# Side-chain replacements in an antibody Fv against rat parvalbumin alpha

The starting design is an antibody Fv that sits against an acidic loop of rat parvalbumin alpha, a small calcium-binding protein, and against the neighbouring helices. All structures here are computed, and every effect on binding is a prediction drawn from them rather than a measurement.

Target sequence: SMTDLLSAEDIKKAIGAFTAADSFDHKKFFQMVGLKKKSADDVKKVFHILDKDKSGFIEEDELGSILKGFSSDARDLSAKETKTLMAAGDKDGDGKIGVEEFSTLVAES

Starting design: VH: EVQLVESGAEVKKPGSSVKVSCKASGYTESYSVLHWVRQAPGQGLEWMGGISTYYDLTYYAQKFQGRVTITADESTSTAYMELSSLRSEDTAVYYCARMIFSKDDVTVVWGQGTTVTVSS VL: QSALTQPASVSGSLGQSVTISCTGTSSDIGGYNRVSWYQQHPGKAPNLMIYENTRQSGVSNRFSGSKSGNTASLTISGLQAEDEADYYCSSYGIYWREVFGGGTKLTVL

Structure prediction before any mutation:
């Protein structure tokens, strides 16, 4: 589970920092939740937790609920926030974020 | 069906610039990237850069960074590639190519190519 | 100089099979990037034949692609006269970077 990889306290603080409309900043979120400091293997495990339908990719319709992957009580991202995050993560423009793209997105944070 | 039509052939002097247009017809809502690819006489294909109007992002090949500008006008469905400080080795056919991503498939539509000749 | 290495030419007789190789680095071929094959007849734009392991619509099942390690291969079986063309492999990755092989001229004898 996510709390096996990341501190529950860090998750709570990170979620709480972005409750305002259109306030989400993935670089700050990944730093606050502790993901930036994790090994490549741990980042991959986080990706697989977020990939709920096990397709191997996070698509835009799944991405809007990304915070719920960290805490079930978290809000959905707005459409604007979702598109901004998809633009940052979809490095090859195919509308999908694969594990390598996710790892790159985390590393850039 | 998506079709791409490029502007006509150009003859340019060294040191000048060229701006090639690429007009799309047909309807698309999919994720897509419009690429510019050139081919010098008797040579292979060389990627120059690409633009996504969906994401409002543009990326360039390192070789062309600083000399190429790729833009798009969504109201006319037309993209442009401008290459500055032309040299004789820039003589080539310049293609636009739109890579269209659907859920399970990828389609690439090519323009007919624009011949740019750089000579003194 | 091309980052992807293809033989300059290959030939085969009508009805036979040929294979065109495309060798690159792990980042270009052996890893994340999407490998494609394009066919180009004289005076015409390239045409996408295979994206990864998927043949494009309208492309004969005589064309197949495969990848092993850092080498991708295009196999054309049952050679026909219209198969005579230039063939390019490409590697498509993050930031939309596309790298082409130098091209292979196929001659049908």
């Amino acid at each position: 589970s996510m709390t096996d990889l990341l501190s529950a306290e860090d998750i709570k603080k990170a979620i709480g920092a972005f409750t305002a409309a259109d306030s989400f900043d993935h670089k700050k979120f990944f730093q606050m939740v502790g993901l930036k400091k994790k090994s490549a293997d741990d980042v991959k495990k986080v990706f697989h937790i977020l990939d709920k339908d096990k397709s191997g990719f996070i698509e835009e319709d799944e991405l809007g609920s990304i915070l719920k992957g960290f805490s079930s009580d978290a809000r959905d991202l707005s459409a604007k926030e979702t598109k901004t995050l998809m633009a940052a993560g979809d490095k090859d423009g195919d509308g999908k974020i694969g594990v390598e793209e996710f790892s790159t997105l985390v590393a850039e944070s | 069906e998506v079709q791409l039509v490029e502007s006509g052939a150009e003859v340019k002097k060294p040191g000048s610039s060229v701006k090639v247009s690429c007009k799309a017809s047909g309807y698309t809502e999919s994720y897509s990237v419009l690429h510019w690819v050139r081919q010098a006489p008797g040579q292979g294909l060389e990627w120059m850069g690409g633009i996504s109007t969906y994401y409002d992002l543009t990326y360039y090949a390192q070789k062309f960074q600083g000399r190429v500008t790729i833009t798009a006008d969504e109201s006319t469905s037309t993209a442009y590639m401008e290459l500055s400080s032309l040299r004789s080795e820039d003589t080539a056919v310049y293609y636009c190519a739109r890579m269209i991503f659907s859920k399970d498939d990828v389609t690439v539509v090519w323009g007919q190519g624009t011949t740019v000749t750089v000579s003194s | 100089q091309s980052a992807l290495t293809q033989p300059a030419s290959v030939s085969g007789s009508l009805g036979q099979s040929v294979t065109i190789s495309c060798t690159g680095t792990s980042s270009d071929i052996g890893g994340y990037n999407r490998v494609s094959w394009y066919q180009q007849h004289p005076g015409k734009a390239p045409n996408l034949m295979i994206y990864e392991n998927t043949r494009q619509s309208g492309v004969s099942n005589r064309f197949s692609g495969s990848k092993s390690g850092n080498t991708a291969s295009l196999t054309i079986s049952g050679l026909q006269a219209e198969d005579e063309a230039d063939y390019y492999c490409s590697s498509y990755g993050i930031y939309w970077r596309e790298v082409f092989g130098g091209g292979t001229k196929l001659t049908v004898l």

Numbering is sequential along each chain. Antibody residues are marked heavy or light, and unmarked residues belong to the target.

The target loop from Asp90 to Lys96 lies at the centre of the site. Heavy Tyr31 and heavy Tyr54 hydrogen-bond to Glu60, heavy Tyr55 lies across Met86, Ala87, Asp90 and Gly93, and heavy Phe101 covers Gly93 and Asp94. Heavy Lys103 reaches Glu59 and Lys96. Light Tyr92, light Ile94, light Tyr95 and light Trp96 gather around Lys91 and Asp92, while light Tyr32 extends toward Glu100 and Glu101.

## Light tyrosine 32 to arginine

Light Tyr32, in CDR-L1, hydrogen-bonds to Asp92 and Glu101 and rests against Glu100 and Glu101. Replacing it with arginine is predicted to strengthen binding, and this variant becomes the current lead. The arginine forms salt bridges with Asp92, Glu100 and Glu101, suggesting that a positive charge suits this acidic cluster.

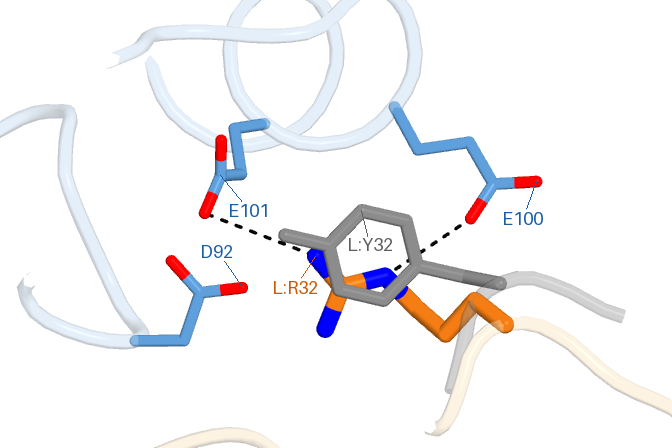
Light tyrosine 32 to arginine beside Asp92, Glu100 and Glu101, with the old side chain gray, the new one orange and target residues blue. Dashes in these pictures mark polar contacts in a single prediction; some don't hold up in repeat predictions, and the text doesn't count them.

## Heavy serine 102 to arginine and light tryptophan 96 to phenylalanine

Heavy Ser102, in CDR-H3, has no lasting contact with the target, whereas light Trp96, in CDR-L3, lies against Asp92 and Gly93. With arginine and phenylalanine in their respective places, the variant is expected to be a stronger binder, and both replacements are kept. Light Phe96 still meets Asp92, heavy Arg102 finds no regular partner, and heavy Tyr55 regains contact with Gly93. These small shifts do not show which replacement helps.

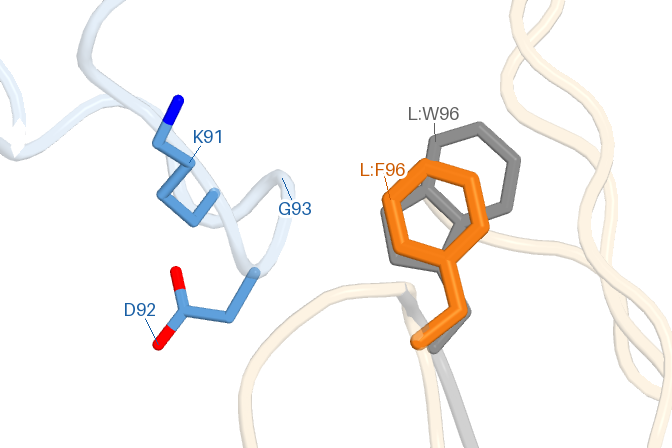
Light tryptophan 96 to phenylalanine, with target Lys91, Asp92 and Gly93.

## Heavy valine 33 to asparagine and light phenylalanine 96 to arginine

Heavy Val33, in CDR-H1, grazes Asp92 and Gly93, and light Phe96 rests on Asp92. Changing them to asparagine and arginine is predicted to weaken binding greatly, so the current lead stands. The variant cannot be placed reliably on the target. Losing nonpolar cover over the loop may be responsible, but the two effects cannot be separated.

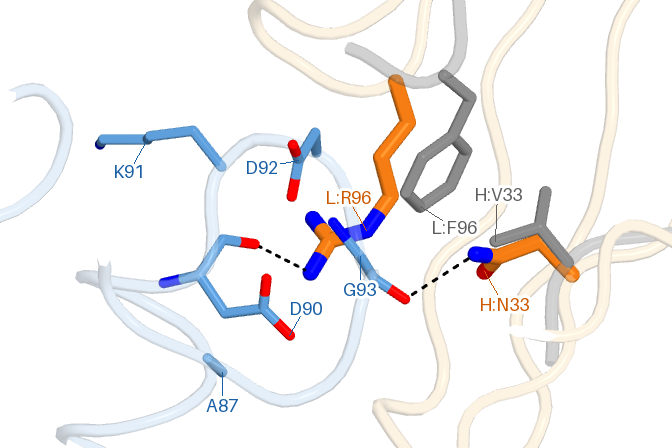
Heavy valine 33 to asparagine and light phenylalanine 96 to arginine, with target Ala87 and Asp90 through Gly93.

## Heavy threonine 107 to isoleucine and light arginine 32 to tyrosine

Heavy Thr107, in CDR-H3, makes no sustained contact, while light Arg32 now holds a salt bridge with Glu100. Introducing isoleucine and restoring tyrosine gives what is expected to be a much weaker binder, and neither is kept. The tyrosine touches Glu100 without pairing charges, and the isoleucine remains unengaged. Light Arg34 gains contact with Phe57, and light Tyr95 a hydrogen bond to Glu108. The lost salt bridge may contribute, as may an indirect effect on CDR-H3.

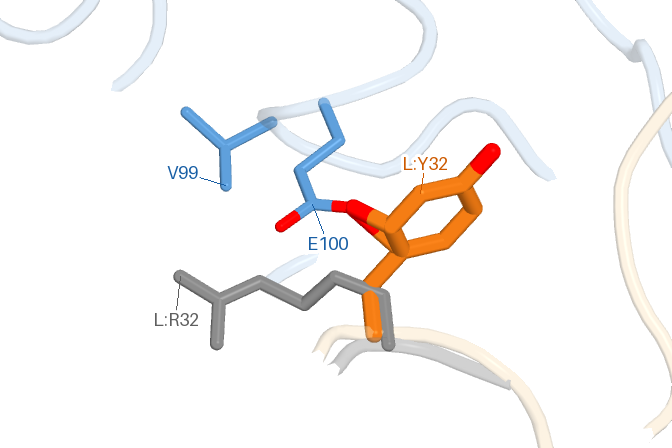
Light arginine 32 to tyrosine, with target Val99 and Glu100.

## Light arginine 32 to tyrosine and light isoleucine 94 to proline

Here the same reversal beside Glu100 accompanies proline in place of light Ile94, a CDR-L3 residue touching Lys91. Predicted binding is about unchanged, and the current lead is retained. Tyrosine meets Glu100, proline meets Lys91, and light Tyr95 adds packing against Lys91 and a hydrogen bond to Glu108. These gains might offset the missing salt bridge, whose loss is evidently not always costly.

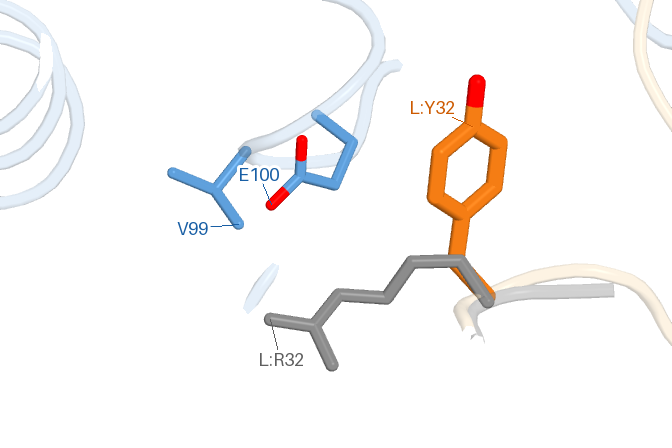
Light arginine 32 to tyrosine, shown near target Val99 and Glu100.

## Light isoleucine 94 to leucine and light glutamate 98 to leucine

Light Ile94 leans on Lys91, while light Glu98, further along CDR-L3, has no consistent target partner. Leucine at both positions is predicted to weaken binding, and the pair is set aside. Light Leu94 reaches Lys91 and Glu101, and light Tyr95 again gains contacts with Lys91 and Glu108. The contacts do not explain the decline.

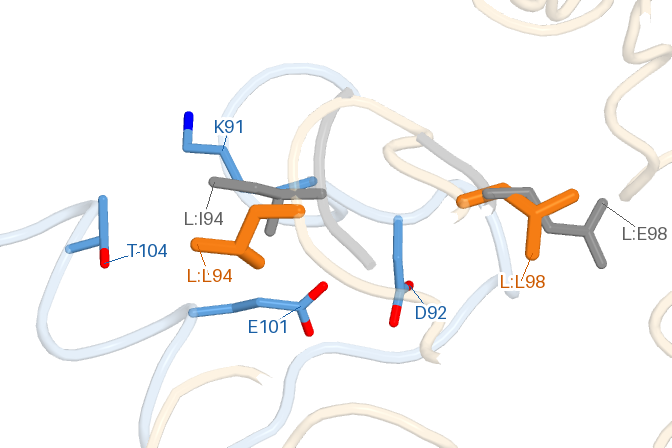
Light isoleucine 94 and light glutamate 98 to leucine, with target Lys91, Asp92, Glu101 and Thr104.

## Light arginine 32 to lysine

Lysine preserves the charge with which light Arg32 pairs with Glu100. The variant is expected to bind about as well as the current lead, which keeps arginine. The lysine only brushes Glu100, and light Arg34 gains packing against Asp94. A positive charge near the acidic patch may suffice without a fixed salt bridge.

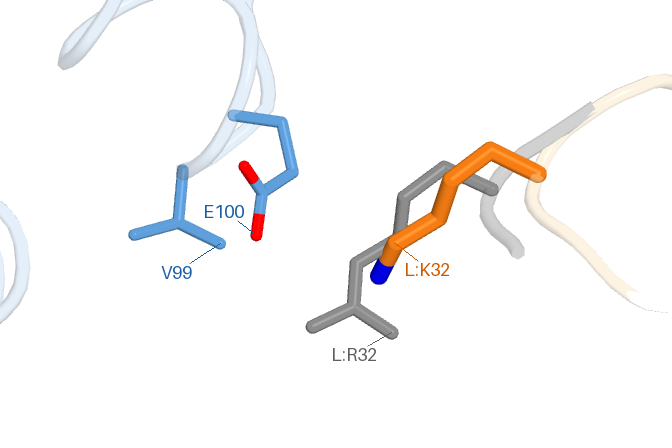
Light arginine 32 to lysine, with target Val99 and Glu100.

## Light arginine 34 to histidine

Light Arg34, in CDR-L1, forms a salt bridge with Asp94. Histidine leaves predicted binding much the same and is not adopted. It hydrogen-bonds to Asp92 instead, while heavy Lys103 gains packing against Glu59, so one polar interaction may stand in for another.

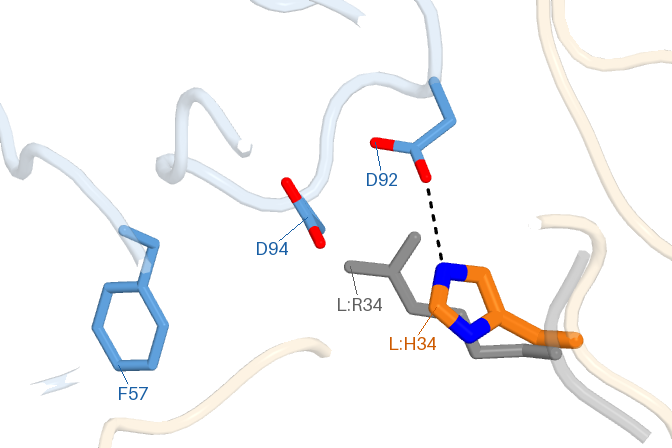
Light arginine 34 to histidine, with target Phe57, Asp92 and Asp94.

## Light isoleucine 94 to tryptophan

Light Ile94 contacts only Lys91. Replacing it with tryptophan is predicted to strengthen binding greatly, and the variant becomes the current lead. The indole retains Lys91 and extends to Glu100, Glu101 and Thr104. Its broad face probably fills the space between the target's loop and the following helix, lying against the carbon portions of these polar side chains.

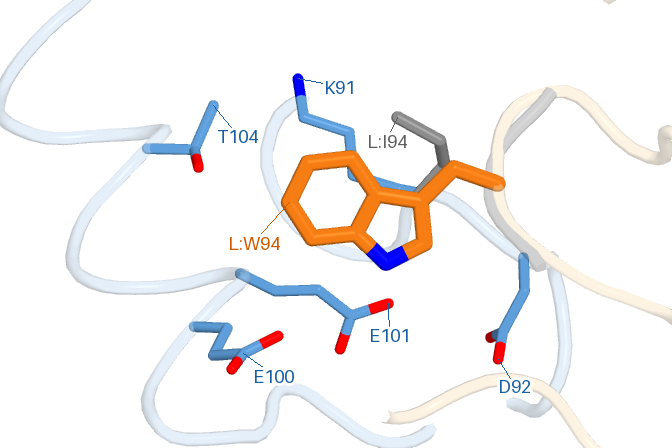
Light isoleucine 94 to tryptophan, with target Lys91, Glu100, Glu101 and Thr104.

## Heavy tyrosine 55 to lysine

Heavy Tyr55, in CDR-H2, covers Met86, Ala87, Asp90 and Gly93 and hydrogen-bonds to Asp90. The lysine variant is expected to be a far weaker binder and is dropped. Lysine hydrogen-bonds to the backbone of Ala87 and Asp90 but loses the ring's packing. Neighbouring heavy Tyr54 shifts toward Met86 and Ala87, giving up its hydrogen bonds with Glu60 and Lys83. The ring therefore seems both to cover the target and to position its neighbour.

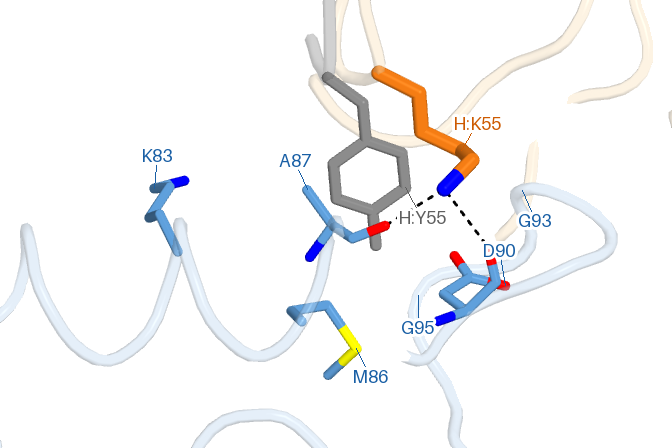
Heavy tyrosine 55 to lysine, with target Met86, Ala87, Asp90 and Gly93.

## Heavy phenylalanine 101 to leucine

Heavy Phe101, in CDR-H3, lies over Gly93 and Asp94. Leucine is predicted to weaken binding, so phenylalanine stays. Leucine touches the same residues, and heavy Tyr31 adds packing against Glu60, leaving no lost contact to explain the result. A flat ring may fit the exposed backbone at glycine better than a branched chain does.

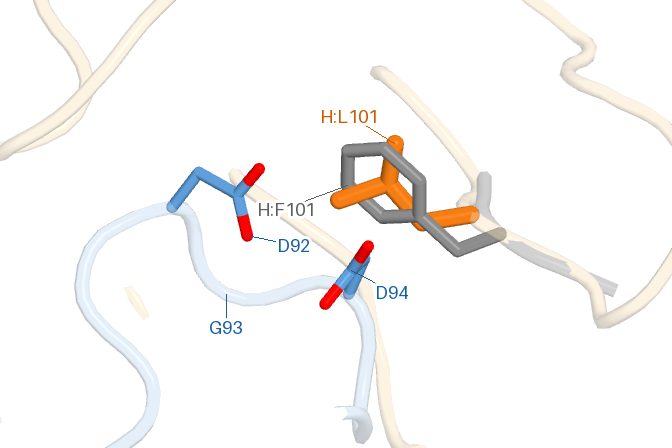
Heavy phenylalanine 101 to leucine, with target Asp92, Gly93 and Asp94.

## Light tryptophan 94 to glutamate

Light Trp94 spans Lys91, Glu100, Glu101 and Thr104. With glutamate there, the variant is expected to be a much weaker binder and is not carried forward. No dependable bound arrangement emerges. The replacement removes a large surface and would put negative charge near Glu100 and Glu101, both plausible penalties.

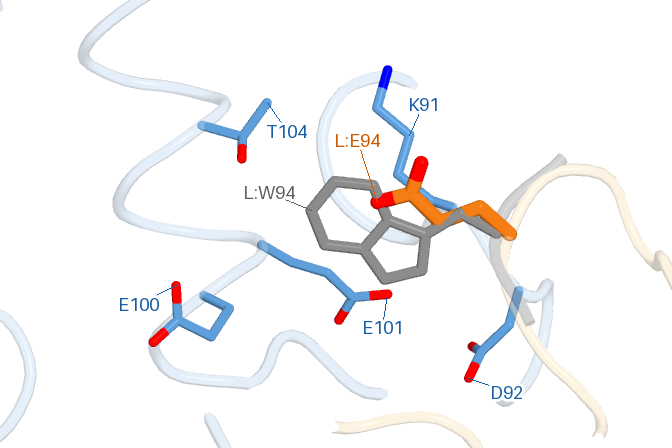
Light tryptophan 94 to glutamate, with target Lys91, Glu100, Glu101 and Thr104.

## Light tryptophan 94 to proline

Proline substitutes a compact ring for the indole that reaches from Lys91 to Thr104. A large weakening of binding is predicted, and the current lead is unchanged. Proline touches only Lys91, and heavy Tyr54 loses packing against Glu60, although light Tyr95 gains a hydrogen bond to Glu108. Proline is probably too small to reach the helix.

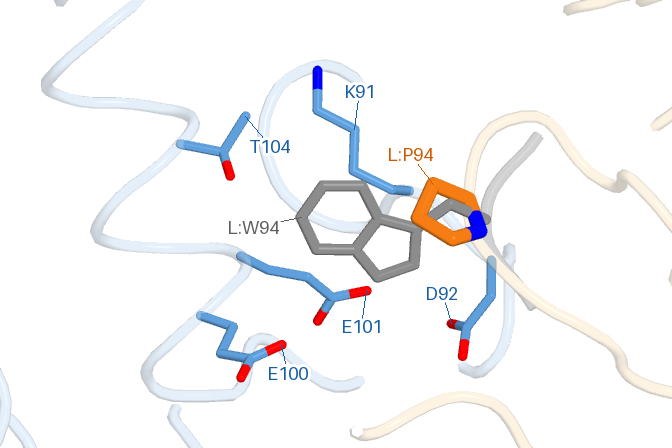
Light tryptophan 94 to proline, with target Lys91, Glu100, Glu101 and Thr104.

## Heavy leucine 57 to glutamine and light tryptophan 94 to glycine

Heavy Leu57, in CDR-H2, skims Ala87, while light Trp94 lies between Lys91 and the helix bearing Glu101. Glutamine and glycine together are predicted to weaken binding sharply, and both are discarded. Where this variant sits is uncertain. Removing the indole and loosening CDR-L3 could account for the loss, but the glutamine may also contribute.

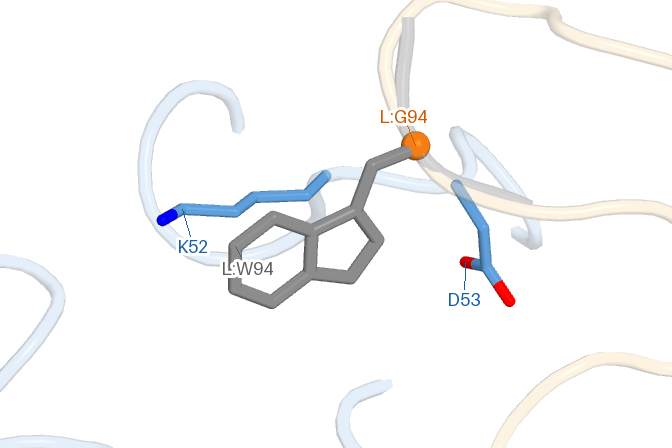
Light tryptophan 94 to glycine, with the old binder laid onto the new pose and target Lys52 and Asp53 drawn.

## Light arginine 32 to lysine alongside light Trp94

With light Trp94 present, light Arg32 still forms its salt bridge to Glu100. Lysine is again expected to make little difference to binding, and arginine remains. The lysine makes only glancing contact with Glu100, and heavy Tyr55 loses Gly93. Charge again appears to matter more than exact geometry.

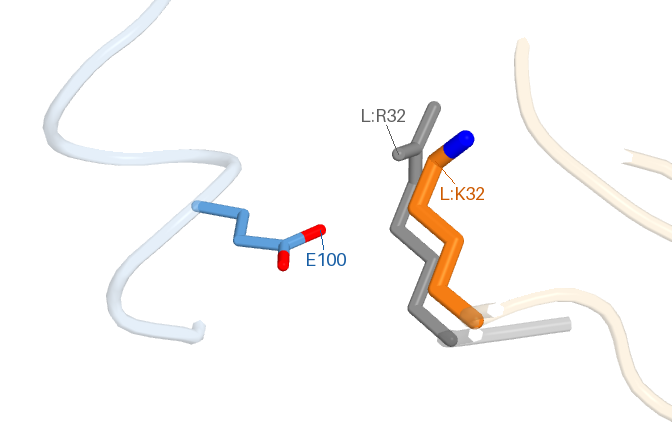
Light arginine 32 to lysine, beside target Glu100.

## Light tryptophan 94 to lysine

Lysine places a flexible, positive side chain where light Trp94 meets Lys91, Glu100, Glu101 and Thr104. The variant is expected to be a weaker binder, so tryptophan is retained. Only the contact with Lys91 survives. The nearby acids may explain why lysine costs less than glutamate or proline, although it forms no salt bridge.

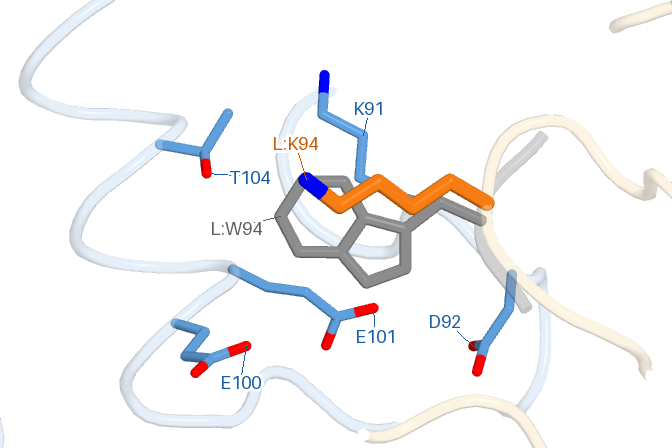
Light tryptophan 94 to lysine, with target Lys91, Glu100, Glu101 and Thr104.

## Heavy tyrosine 54 to tryptophan

Heavy Tyr54, in CDR-H2, rests against Glu60 and Lys83, with a hydrogen bond to the former and a backbone hydrogen bond to the latter. Tryptophan is predicted to weaken binding and is not kept. It preserves the interactions with Lys83 but loses Glu60, while heavy Tyr55 loses Gly93. The larger ring apparently cannot replace the tyrosine hydroxyl as a partner for the carboxylate.

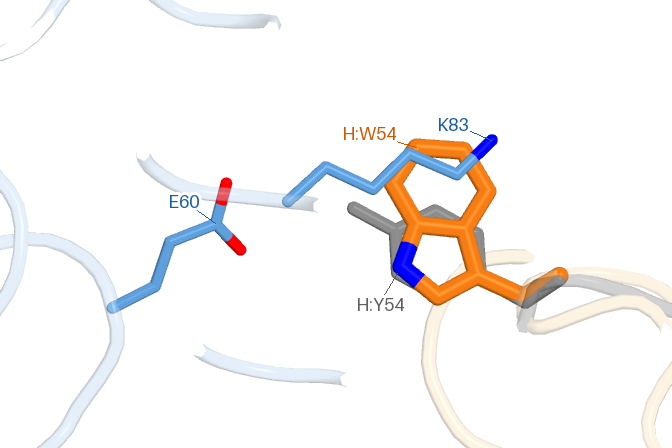
Heavy tyrosine 54 to tryptophan, with target Glu60 and Lys83.

## Light phenylalanine 96 to asparagine

Light Phe96 sits against Asp92. Asparagine here is expected to give a far weaker binder, and the current lead stands. The modelled complex has no trustworthy orientation, so new contacts cannot be assigned. Since both tryptophan and phenylalanine are accommodated, aromatic bulk probably supports this part of the interface.

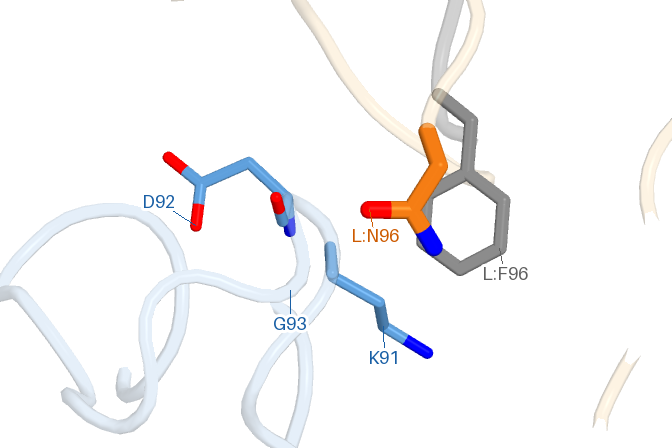
Light phenylalanine 96 to asparagine, with target Lys91, Asp92 and Gly93.

## Heavy tyrosine 31 to asparagine

Heavy Tyr31, in CDR-H1, hydrogen-bonds to Glu60 and lies along Asp94 and Gly95. Asparagine is predicted to weaken binding, and tyrosine stays. The new side chain scarcely reaches Gly95, and heavy Tyr55 loses Gly93. Asparagine seems too short to cover the loop and reach Glu60.

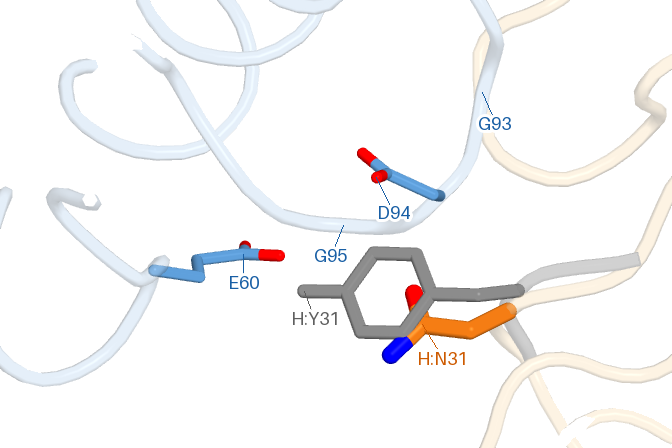
Heavy tyrosine 31 to asparagine, with target Glu60, Gly93, Asp94 and Gly95.

## The resulting design

The best design overall combines light tyrosine 32 to arginine, light isoleucine 94 to tryptophan, light tryptophan 96 to phenylalanine and heavy serine 102 to arginine. It is expected to be a much stronger binder than the starting design, and its interface is modelled with confidence.

Final sequence: VH: EVQLVESGAEVKKPGSSVKVSCKASGYTESYSVLHWVRQAPGQGLEWMGGISTYYDLTYYAQKFQGRVTITADESTSTAYMELSSLRSEDTAVYYCARMIFRKDDVTVVWGQGTTVTVSS VL: QSALTQPASVSGSLGQSVTISCTGTSSDIGGRNRVSWYQQHPGKAPNLMIYENTRQSGVSNRFSGSKSGNTASLTISGLQAEDEADYYCSSYGWYFREVFGGGTKLTVL

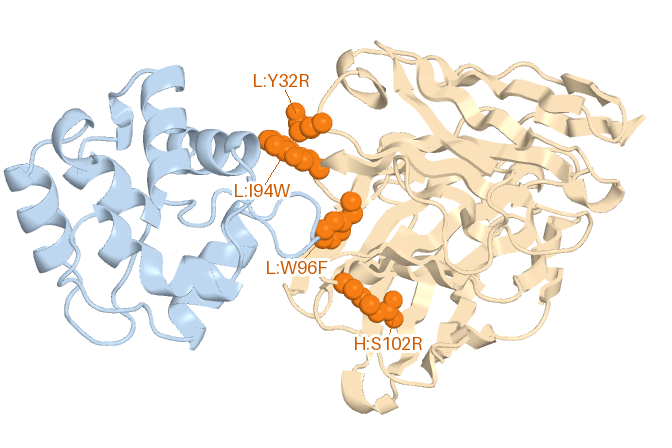
The whole final complex, with the target pale blue, the binder pale orange and side chains that differ from the start as orange spheres.

## What parvalbumin alpha asks of a binder

Although the site is rich in acids, the predictions chiefly favor aromatic side chains around its central loop. The clearest gain comes from tryptophan at light 94, which spans Lys91 and the helix from Glu100 to Thr104. Tyrosine is favored at heavy 31 and heavy 54, which hydrogen-bond to Glu60, and at heavy 55, which hydrogen-bonds to Asp90. Phenylalanine at heavy 101 and light 96 covers Asp92 through Asp94. Light Tyr92 and light Tyr95 hold the loop's backbone, though neither is varied.

Positive charge is favored at light 32, near Glu100, where arginine and lysine serve about equally, and light 34 accepts arginine or histidine beside the loop's aspartates. The separate value of heavy Arg102 is unknown. The predictions argue against exchanging the interface rings for smaller or charged side chains, especially an acid at light 94, and against trading the hydroxyl of heavy Tyr54 for greater bulk.